Interviewer: The target is small ribosomal subunit protein uS11: MAKPTKGKAPRRARRNISAGRAYVHASYNNTIVTITDLDGNSVAWSSGGTIGYKGSKKGTPYAAQLAAADAVKKAQQTFGMNIVDVIVRGSGSGREQAIRAIQASGIEVKSIMDDTPVPHNGCRPKKKFRA

The starting minibinder is: PILYELVEKVINAKDEELMDYVKMFYDEYKKASPEEKLEVEKYVDNMPDGFLIQLLIVSIDYGMTLEQIENMVELYLNQ

Predicted complex (target, then binder):
């Protein structure tokens, strides 16, 4: 079947994105998983809310598991992504379950880094001199 | 505060207005103090329709450029 194209040809899976980053933002009330390419452009996402949870249930471990699996599945199926670096922010209860779901998706996890912002962007690099 | 107003505008925007409000939100969010950013994030976390704004906030905090944000919004609109 010929799909209509208007300046945007359908391709046999977008194969120029085999590696990327998976950003896990785990707040108390929600977990958001965003998949990007290595240039930082988003290619897929999911969250507890987009899976169908409401309120604080969006931040539960199970909602996080589903959101992470959904986001990675989209990146794998649409772009052929097979390797990610995982970047984690926040301390919500879904944080570890989201990481585990990414690992269980069959995608290769090259690294996991906690990039939770700390005030030292404005402030505390010399902790030993402050003590 | 301007950020809360922009949150509401983004959530309620029609497709043709959305990118303009996103750009305004991006500019104002980057200027905001750390305390104001925290308050806006909490406000948005509790909203039933706040997913795009949550996505914007985390993306800006990860250091995405305006162009990367624009590409993200285009992808969002195509879903």
């Amino acid at each position: 079947m010929a799909k209509p194209t208007k300046g945007k040809a359908p391709r046999r899976a977008r194969r120029n994105i085999s590696a990327g980053r998976a950003y896990v933002h785990a707040s108390y009330n929600n977990t958001i998983v965003t998949i990007t390419d290595l240039d930082g452009n988003s290619v897929a996402w999911s969250s507890g809310g987009t899976i169908g949870y409401k309120g604080s249930k969006k931040g539960t471990p199970y909602a996080a598991q589903l959101a992470a699996a959904d986001a990675v599945k989209k990146a794998q199926q649409t772009f052929g992504m097979n390797i990610v670096d995982v970047i984690v922010r926040g301390s919500g209860s879904g944080r570890e379950q989201a990481i585990r779901a990414i690992q269980a998706s069959g995608i290769e996890v090259k690294s996991i880094m906690d990039d939770t912002p700390v005030p030292h962007n404005g402030c505390r690099p010399k902790k030993k001199f402050r003590a | 505060p301007i950020l809360y107003e922009l949150v509401e505008k983004v959530i309620n925007a029609k497709d043709e207005e959305l990118m303009d409000y996103v750009k305004m939100f991006y500019d104002e969010y980057k200027k905001a103090s750390p305390e104001e950013k925290l308050e806006v994030e909490k406000y948005v976390d509790n909203m039933p329709d706040g997913f795009l704004i949550q996505l914007l906030i985390v993306s800006i905090d990860y250091g995405m450029t305006l162009e990367q944000i624009e590409n993200m919004v285009e992808l969002y609109l195509n879903q």

Designer: All the structures and binding effects here are computed predictions, not laboratory measurements.

Interviewer: How would binding shift if the binder took on phenylalanine 51 to aspartate? The ring sits in helix 4, against the target's Trp45, Ser47 and Thr50.

Designer: It would probably strengthen, so the edit stays. Asp51 hydrogen-bonds to the target's Asn30, Ser47 and Gly49 backbone, and forms a salt bridge with its Lys58. This polar patch seems to suit a small, charged acceptor better than a hydrophobic ring.

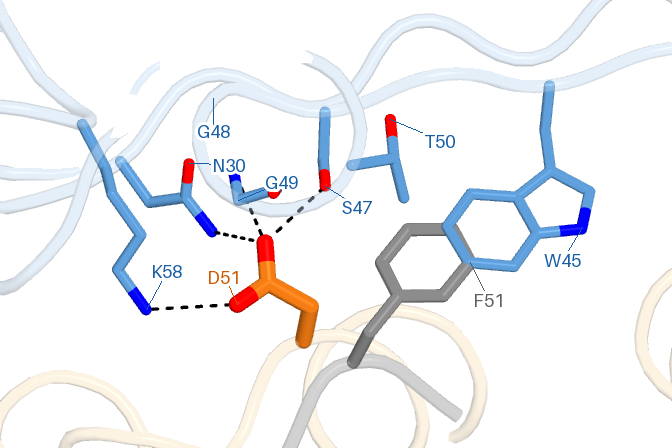
Phenylalanine 51 (gray) to aspartate (orange), with target residues including Asn30, Ser47 and Lys58 in blue. Throughout, dashed lines are the polar contacts of just the one model drawn; some don't hold up in repeat predictions, and the text doesn't count them.

Interviewer: Is aspartate 51 to glutamate, with glutamine 54 to leucine, favourable? Asp51 holds that polar network, while Gln54 hydrogen-bonds to target Ser27 and Asn30 and touches Ile32.

Designer: No, it is predicted to be unfavourable, and neither edit stays. Glu51 keeps the salt bridge but loses the hydrogen bonds, and Leu54 simply rests against target Asn30 and Ile32. Glutamate may be too long for the network, though the edits aren't separated.

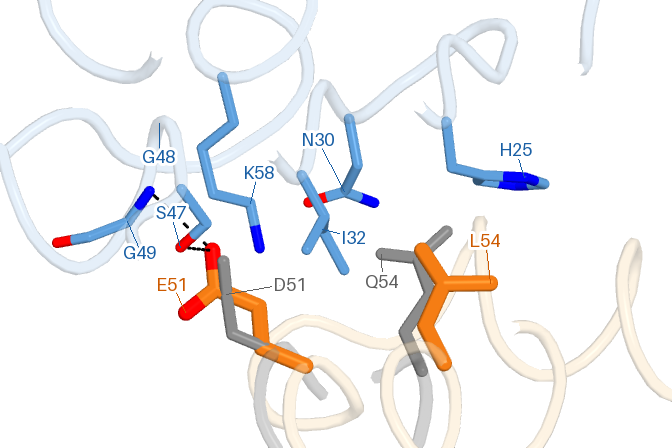
Aspartate 51 to glutamate and glutamine 54 to leucine, near target Asn30, Ile32 and Lys58.

Interviewer: Consider aspartate 61 to glutamate with methionine 64 to phenylalanine. Asp61 grazes target Arg89, and Met64, in a loop, skims target Thr36, Gly40 and Ser42. Does the pair raise, lower or preserve binding?

Designer: It raises predicted binding, and both edits carry forward. Glu61 makes a backbone hydrogen bond to target Arg89, while Phe64 settles against target Tyr23 and Thr36. The ring plausibly fills a loosely occupied space, but either edit could be responsible.

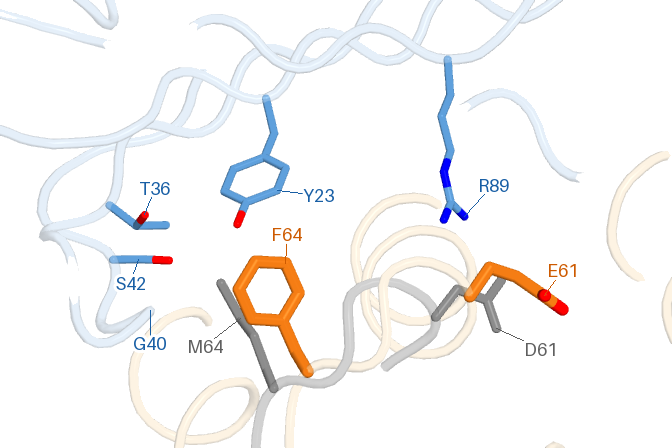
Methionine 64 to phenylalanine and aspartate 61 to glutamate, near target Tyr23, Thr36 and Arg89.

Interviewer: Would a tyrosine 62 to phenylalanine variant outcompete the best design so far? Tyr62 lies against target Tyr23 and Arg89 and hydrogen-bonds to the Val24 backbone.

Designer: Plausibly not; they look evenly matched in the predictions, so tyrosine stays. Phe62 gives up the hydrogen bond but adds contact with target His25 and Ile87, which may compensate.

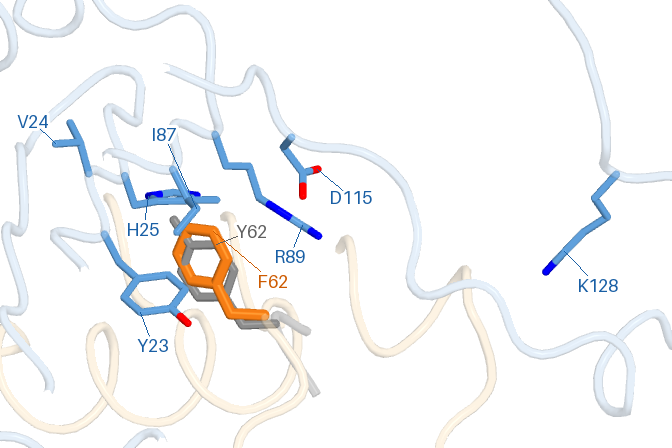
Tyrosine 62 to phenylalanine, near target Tyr23, Val24, His25, Ile87 and Arg89.

Interviewer: Does combining aspartate 51 to phenylalanine, valine 58 to threonine and glutamine 68 to asparagine improve or worsen binding? Asp51 has its polar network, Val58 touches target His25, and Gln68, in helix 5, meets target Gly40 and the Asp39 backbone.

Designer: It worsens predicted binding greatly and is dropped. Phe51 lies against target Ile32, Trp45, Ser47 and Thr50, without the salt bridge or hydrogen bonds. The other positions keep their partners, and Asn68 adds a bond to target Asn41, so losing aspartate is the likeliest cause.

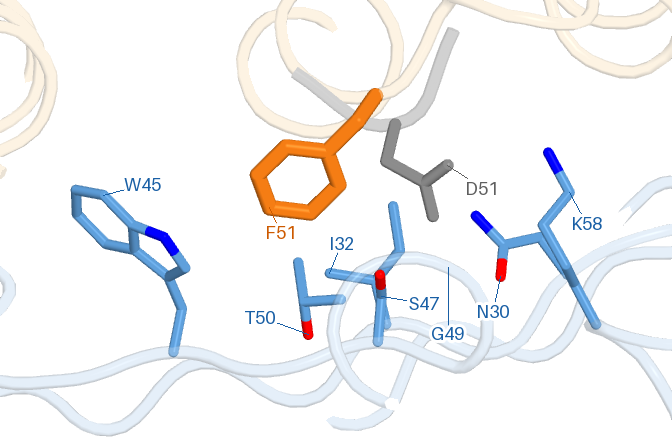
Aspartate 51 to phenylalanine, near target Ile32, Trp45, Ser47 and Thr50.

Interviewer: Choose beneficial, detrimental or neutral for asparagine 46 to glutamate, again with aspartate 51 to phenylalanine and valine 58 to threonine. Asn46, in helix 3, hydrogen-bonds to target Asn29.

Designer: Strongly detrimental, by prediction, so nothing is kept. Glu46 finds no steady partner, Thr58 still touches target His25, and Phe51 again forfeits the polar network. That shared loss is suggestive, although threonine also appears in both designs.

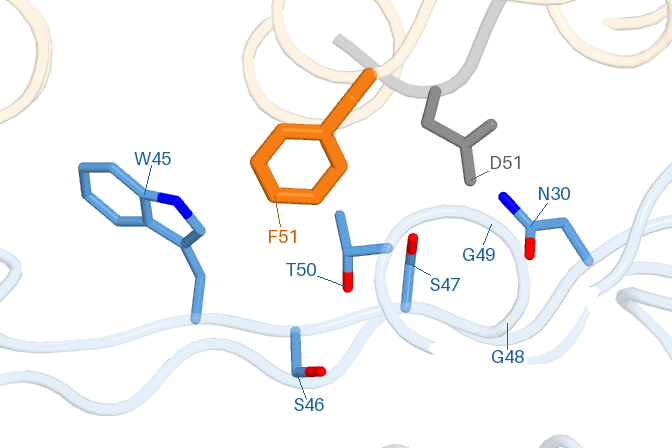
Aspartate 51 to phenylalanine, near target Asn30, Trp45, Ser47 and Thr50.

Interviewer: How would binding shift with valine 58 to serine, tyrosine 62 to tryptophan and methionine 72 to tryptophan? Val58 touches target His25, Tyr62 meets target Tyr23, Val24 and Arg89, and Met72 has a backbone hydrogen bond to target Trp45.

Designer: It would likely weaken, so the best design so far stands. Ser58 hydrogen-bonds to target His25, Trp62 extends to target Ile87, Val88 and Asp115 but loses Val24, and Trp72 meets target Ser42. The added contacts don't explain the decline; perhaps the bulky rings disturb the fit.

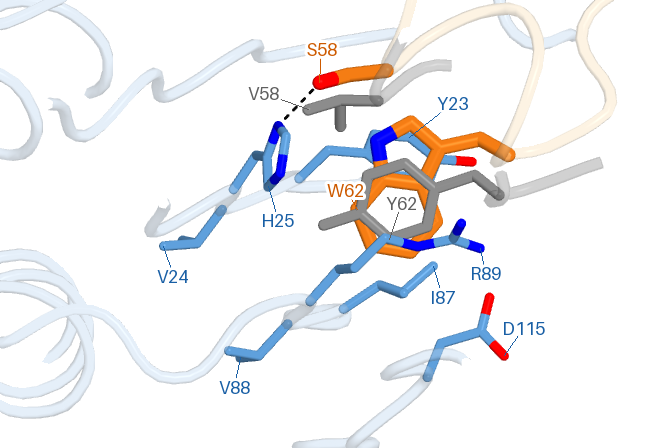
Tyrosine 62 to tryptophan and valine 58 to serine, near target Tyr23, His25, Ile87 and Arg89.

Interviewer: Is aspartate 45 to threonine, with methionine 72 to glycine, favourable? Asp45 hydrogen-bonds to target Ser27 and the Asn29 backbone, and Met72 has that backbone bond.

Designer: No, it is predicted to be very unfavourable and is discarded. Thr45 touches target Asn29 without aspartate's hydrogen bonds. Gly72 keeps the backbone bond, but glycine may loosen helix 5, so both edits could hurt.

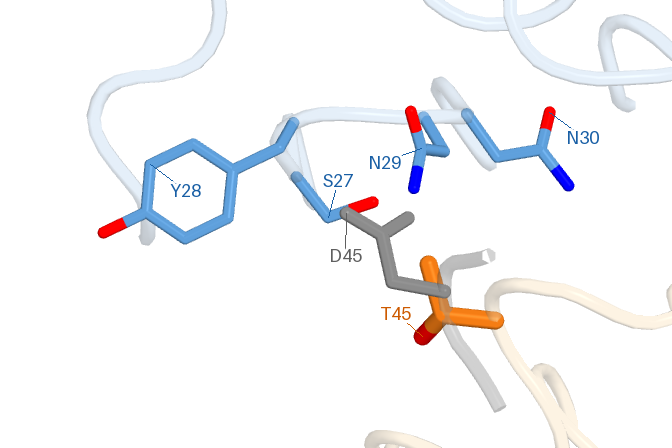
Aspartate 45 to threonine, near target Ser27, Tyr28, Asn29 and Asn30.

Interviewer: Consider isoleucine 53 to valine, tyrosine 62 to phenylalanine and asparagine 71 to glutamine. Ile53 has no lasting target contact, Tyr62 sits as before, and Asn71 bonds to the target's Ser42 backbone. Is binding raised, lowered or preserved?

Designer: It is predicted to rise, making this the best design so far. Gln71 keeps that bond and adds one to target Asn41, Phe62 gains target Ile87, and Val53 still has no partner. Since Phe62 alone looks neutral, glutamine's longer reach is a plausible, unproven explanation.

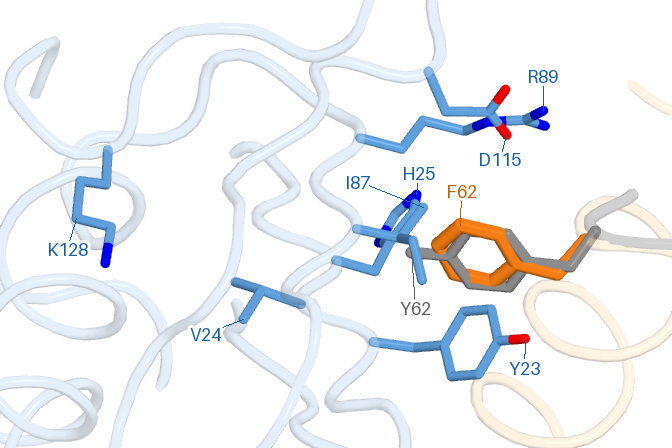
Tyrosine 62 to phenylalanine, near target Tyr23, Ile87 and Arg89.

Interviewer: Would phenylalanine 64 to tryptophan outcompete that design? Phe64 now nestles against target Tyr23, Thr36 and Gly40.

Designer: No, it is expected to lose by a wide margin, so phenylalanine stays. Trp64 trades target Gly40 for Thr34, and binder Gln68 loses a backbone bond to target Ser42. The larger ring may nudge its neighbours out of position.

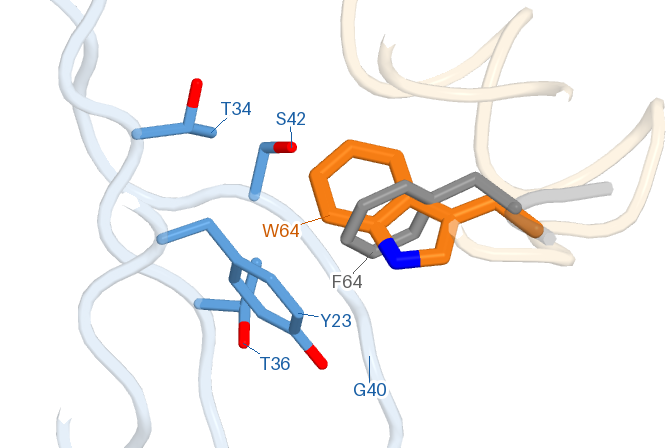
Phenylalanine 64 to tryptophan, near target Tyr23, Thr34, Thr36 and Gly40.

Interviewer: Take glutamine 54 to leucine, valine 58 to serine, serine 59 to methionine and methionine 72 to threonine. On the target, Gln54 engages Ser27, Asn30 and Ile32, Val58 meets His25, Ser59 has no steady partner, and Met72 meets Thr34 and Trp45. Does binding improve or worsen?

Designer: Modelled binding improves, and all four carry forward. Leu54 rests against target Asn30 and Ile32, and Ser58 stays on target His25. Thr72 hydrogen-bonds to target Ser42, which Met59 just brushes. Binder Glu61 also gains a salt bridge with target Arg89, and binder Glu41 a hydrogen bond to target His25. The binder may seat better overall, but no single edit earns the credit: Leu54 and Ser58 each appear in an earlier losing design.

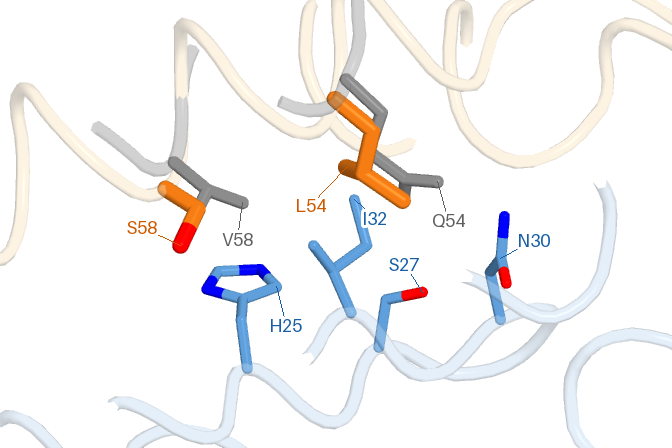
Glutamine 54 to leucine and valine 58 to serine, near target His25, Ser27, Asn30 and Ile32.

Interviewer: Choose beneficial, detrimental or neutral for aspartate 45 to leucine, phenylalanine 62 to methionine and tyrosine 76 to methionine. Asp45 bonds to target Ser27 and the Tyr28 and Asn29 backbone. Phe62 covers target Tyr23, Val24, Ile87, Val88, Arg89 and Asp115, and Tyr76 leans on target Trp45.

Designer: Heavily detrimental in the predictions, so none stays. Leu45 touches target Asn29, Asn30, Gly55 and Lys58, but its side chain cannot hydrogen-bond. Met62 gains target His25 while losing Ile87, Val88 and Asp115, and Met76 hardly reaches target Trp45. Lost polar bonds and lost aromatic surface may both matter.

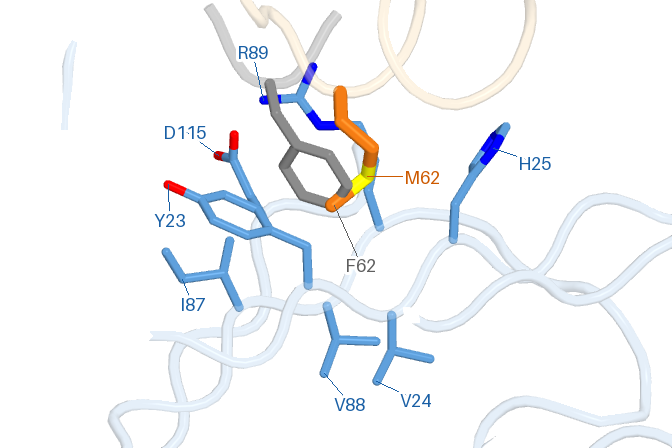
Phenylalanine 62 to methionine, near target Tyr23, His25, Ile87 and Arg89.

Interviewer: How would binding shift with serine 58 to threonine and phenylalanine 64 to glutamate? Ser58 touches target His25, and Phe64 covers target Tyr23, Thr36 and Gly40.

Designer: It would likely weaken sharply, and the pair is dropped. Thr58 adds a hydrogen bond to target His25, but Glu64 only skims target Tyr23 and Gly40. A charged side chain probably cannot replace the ring's packing, though threonine may share the blame.

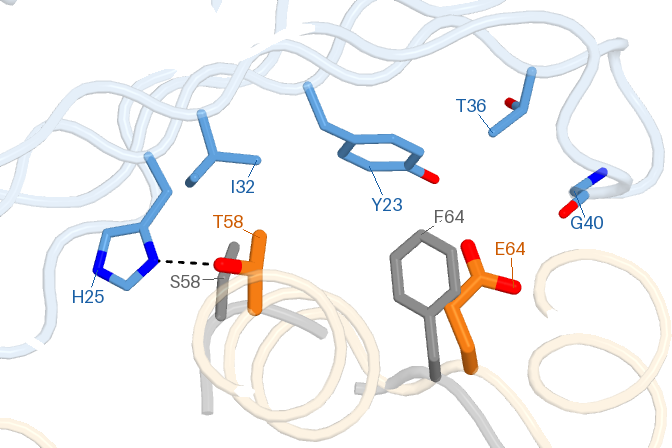
Phenylalanine 64 to glutamate and serine 58 to threonine, near target Tyr23, His25, Thr36 and Gly40.

Interviewer: Is methionine 47 to glutamine, with serine 58 to asparagine, favourable? Met47, in a loop, grazes target Lys58, and Ser58 sits against target His25.

Designer: No, computed binding is far weaker, so neither is kept. Gln47 still only grazes that lysine, Asn58 gains a hydrogen bond to target His25, and binder Phe62 loses target Val24. These small changes don't explain so large a drop.

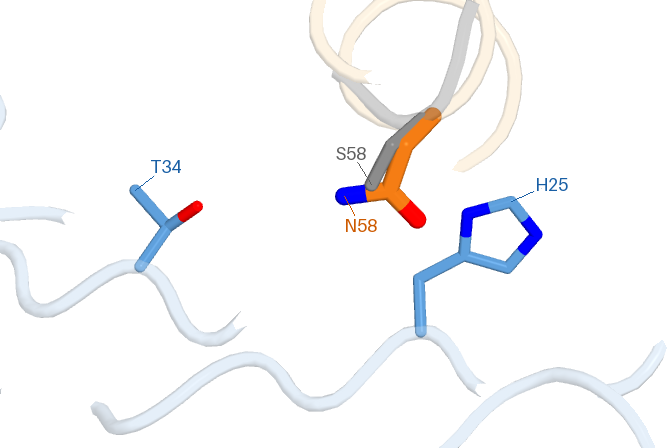
Serine 58 to asparagine, near target His25 and Thr34.

Interviewer: Consider aspartate 45 to tyrosine with glutamine 71 to leucine. Asp45 bonds along target Ser27 to Asn29, while Gln71 touches target Asn41 and bonds to the Ser42 backbone. Does this raise, lower or preserve binding?

Designer: It lowers predicted binding greatly and is set aside. Tyr45 keeps the bond to target Ser27 and touches Asn29 and Asn30, while Leu71 retains only target Asn41. Both positions lose their hydrogen bonds to the target's backbone, a likely cause.

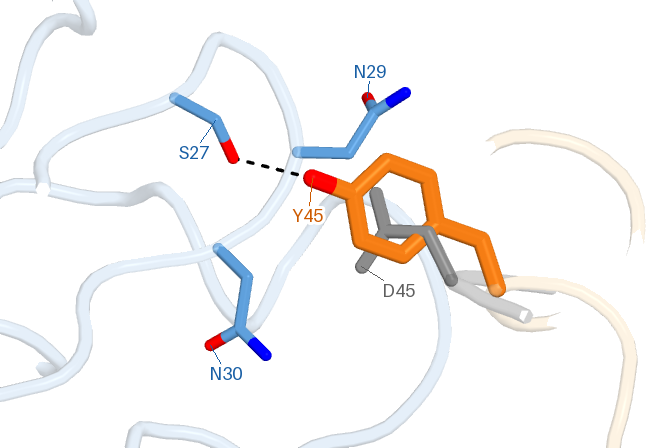
Aspartate 45 to tyrosine, with the old binder laid onto the new pose, near target Ser27, Asn29 and Asn30.

Interviewer: Would aspartate 51 to histidine, glutamate 61 to aspartate, phenylalanine 62 to tyrosine and phenylalanine 64 to methionine together outcompete the best design so far? The acids pair with target Lys58 and Arg89 respectively, and both rings touch target Tyr23.

Designer: No, that design is predicted to lose badly. His51 lies against target Trp45 and Thr50, and Asp61 has only a backbone bond to target Arg89. Tyr62 gains hydrogen bonds to the target's backbone but packs less broadly, and Met64 keeps only target Tyr23. The lost salt bridges and thinner packing probably add up.

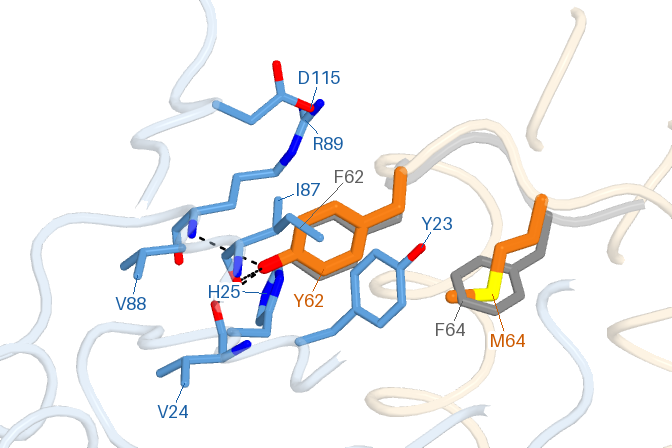
Phenylalanine 62 to tyrosine and phenylalanine 64 to methionine, near target Tyr23, Val24, Ile87 and Arg89.

Interviewer: Which design is best overall?

Designer: The one carrying Asp51, Val53, Leu54, Ser58, Met59, Glu61, Phe62, Phe64, Gln71 and Thr72. It is predicted to bind far better than the start, with a confidently modelled interface: PILYELVEKVINAKDEELMDYVKMFYDEYKKASPEEKLEVEKYVDNMPDGDLVLLLISMIEFGFTLEQIEQTVELYLNQ

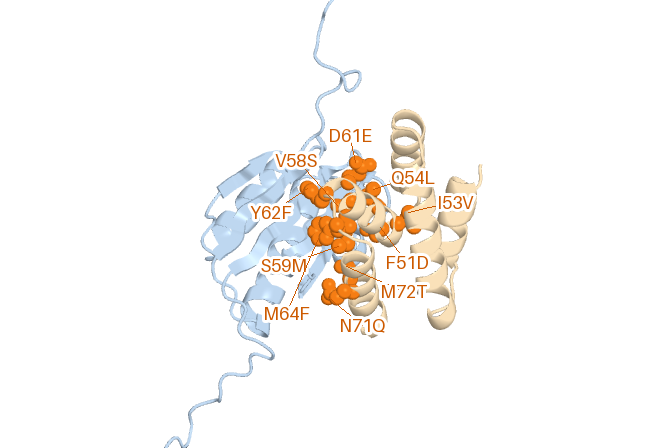
The final complex, with the target pale blue, the binder pale orange and side chains that differ from the start as orange spheres.

Interviewer: What does this target want from a binder?

Designer: The predictions favour short acidic side chains at its polar patches. The clearest case is binder Asp51, facing target Asn30, Ser47, Gly49 and Lys58. Binder Asp45, along target Ser27 to Asn29, also looks important, though it is only ever replaced alongside other edits.

Around target Tyr23, they favour moderately sized aromatic rings: phenylalanine at binder position 64, and phenylalanine or tyrosine at 62. With support only from combined edits, they also favour a small Ser58 against target His25, Glu61 reaching target Arg89, and polar Gln71 and Thr72 beside target Ser42.

They disfavour tryptophan at 64, and designs that give up either aspartate, swap those rings for flexible or charged side chains, or put threonine or asparagine at 58. An extra contact or hydrogen bond does not by itself mean stronger predicted binding.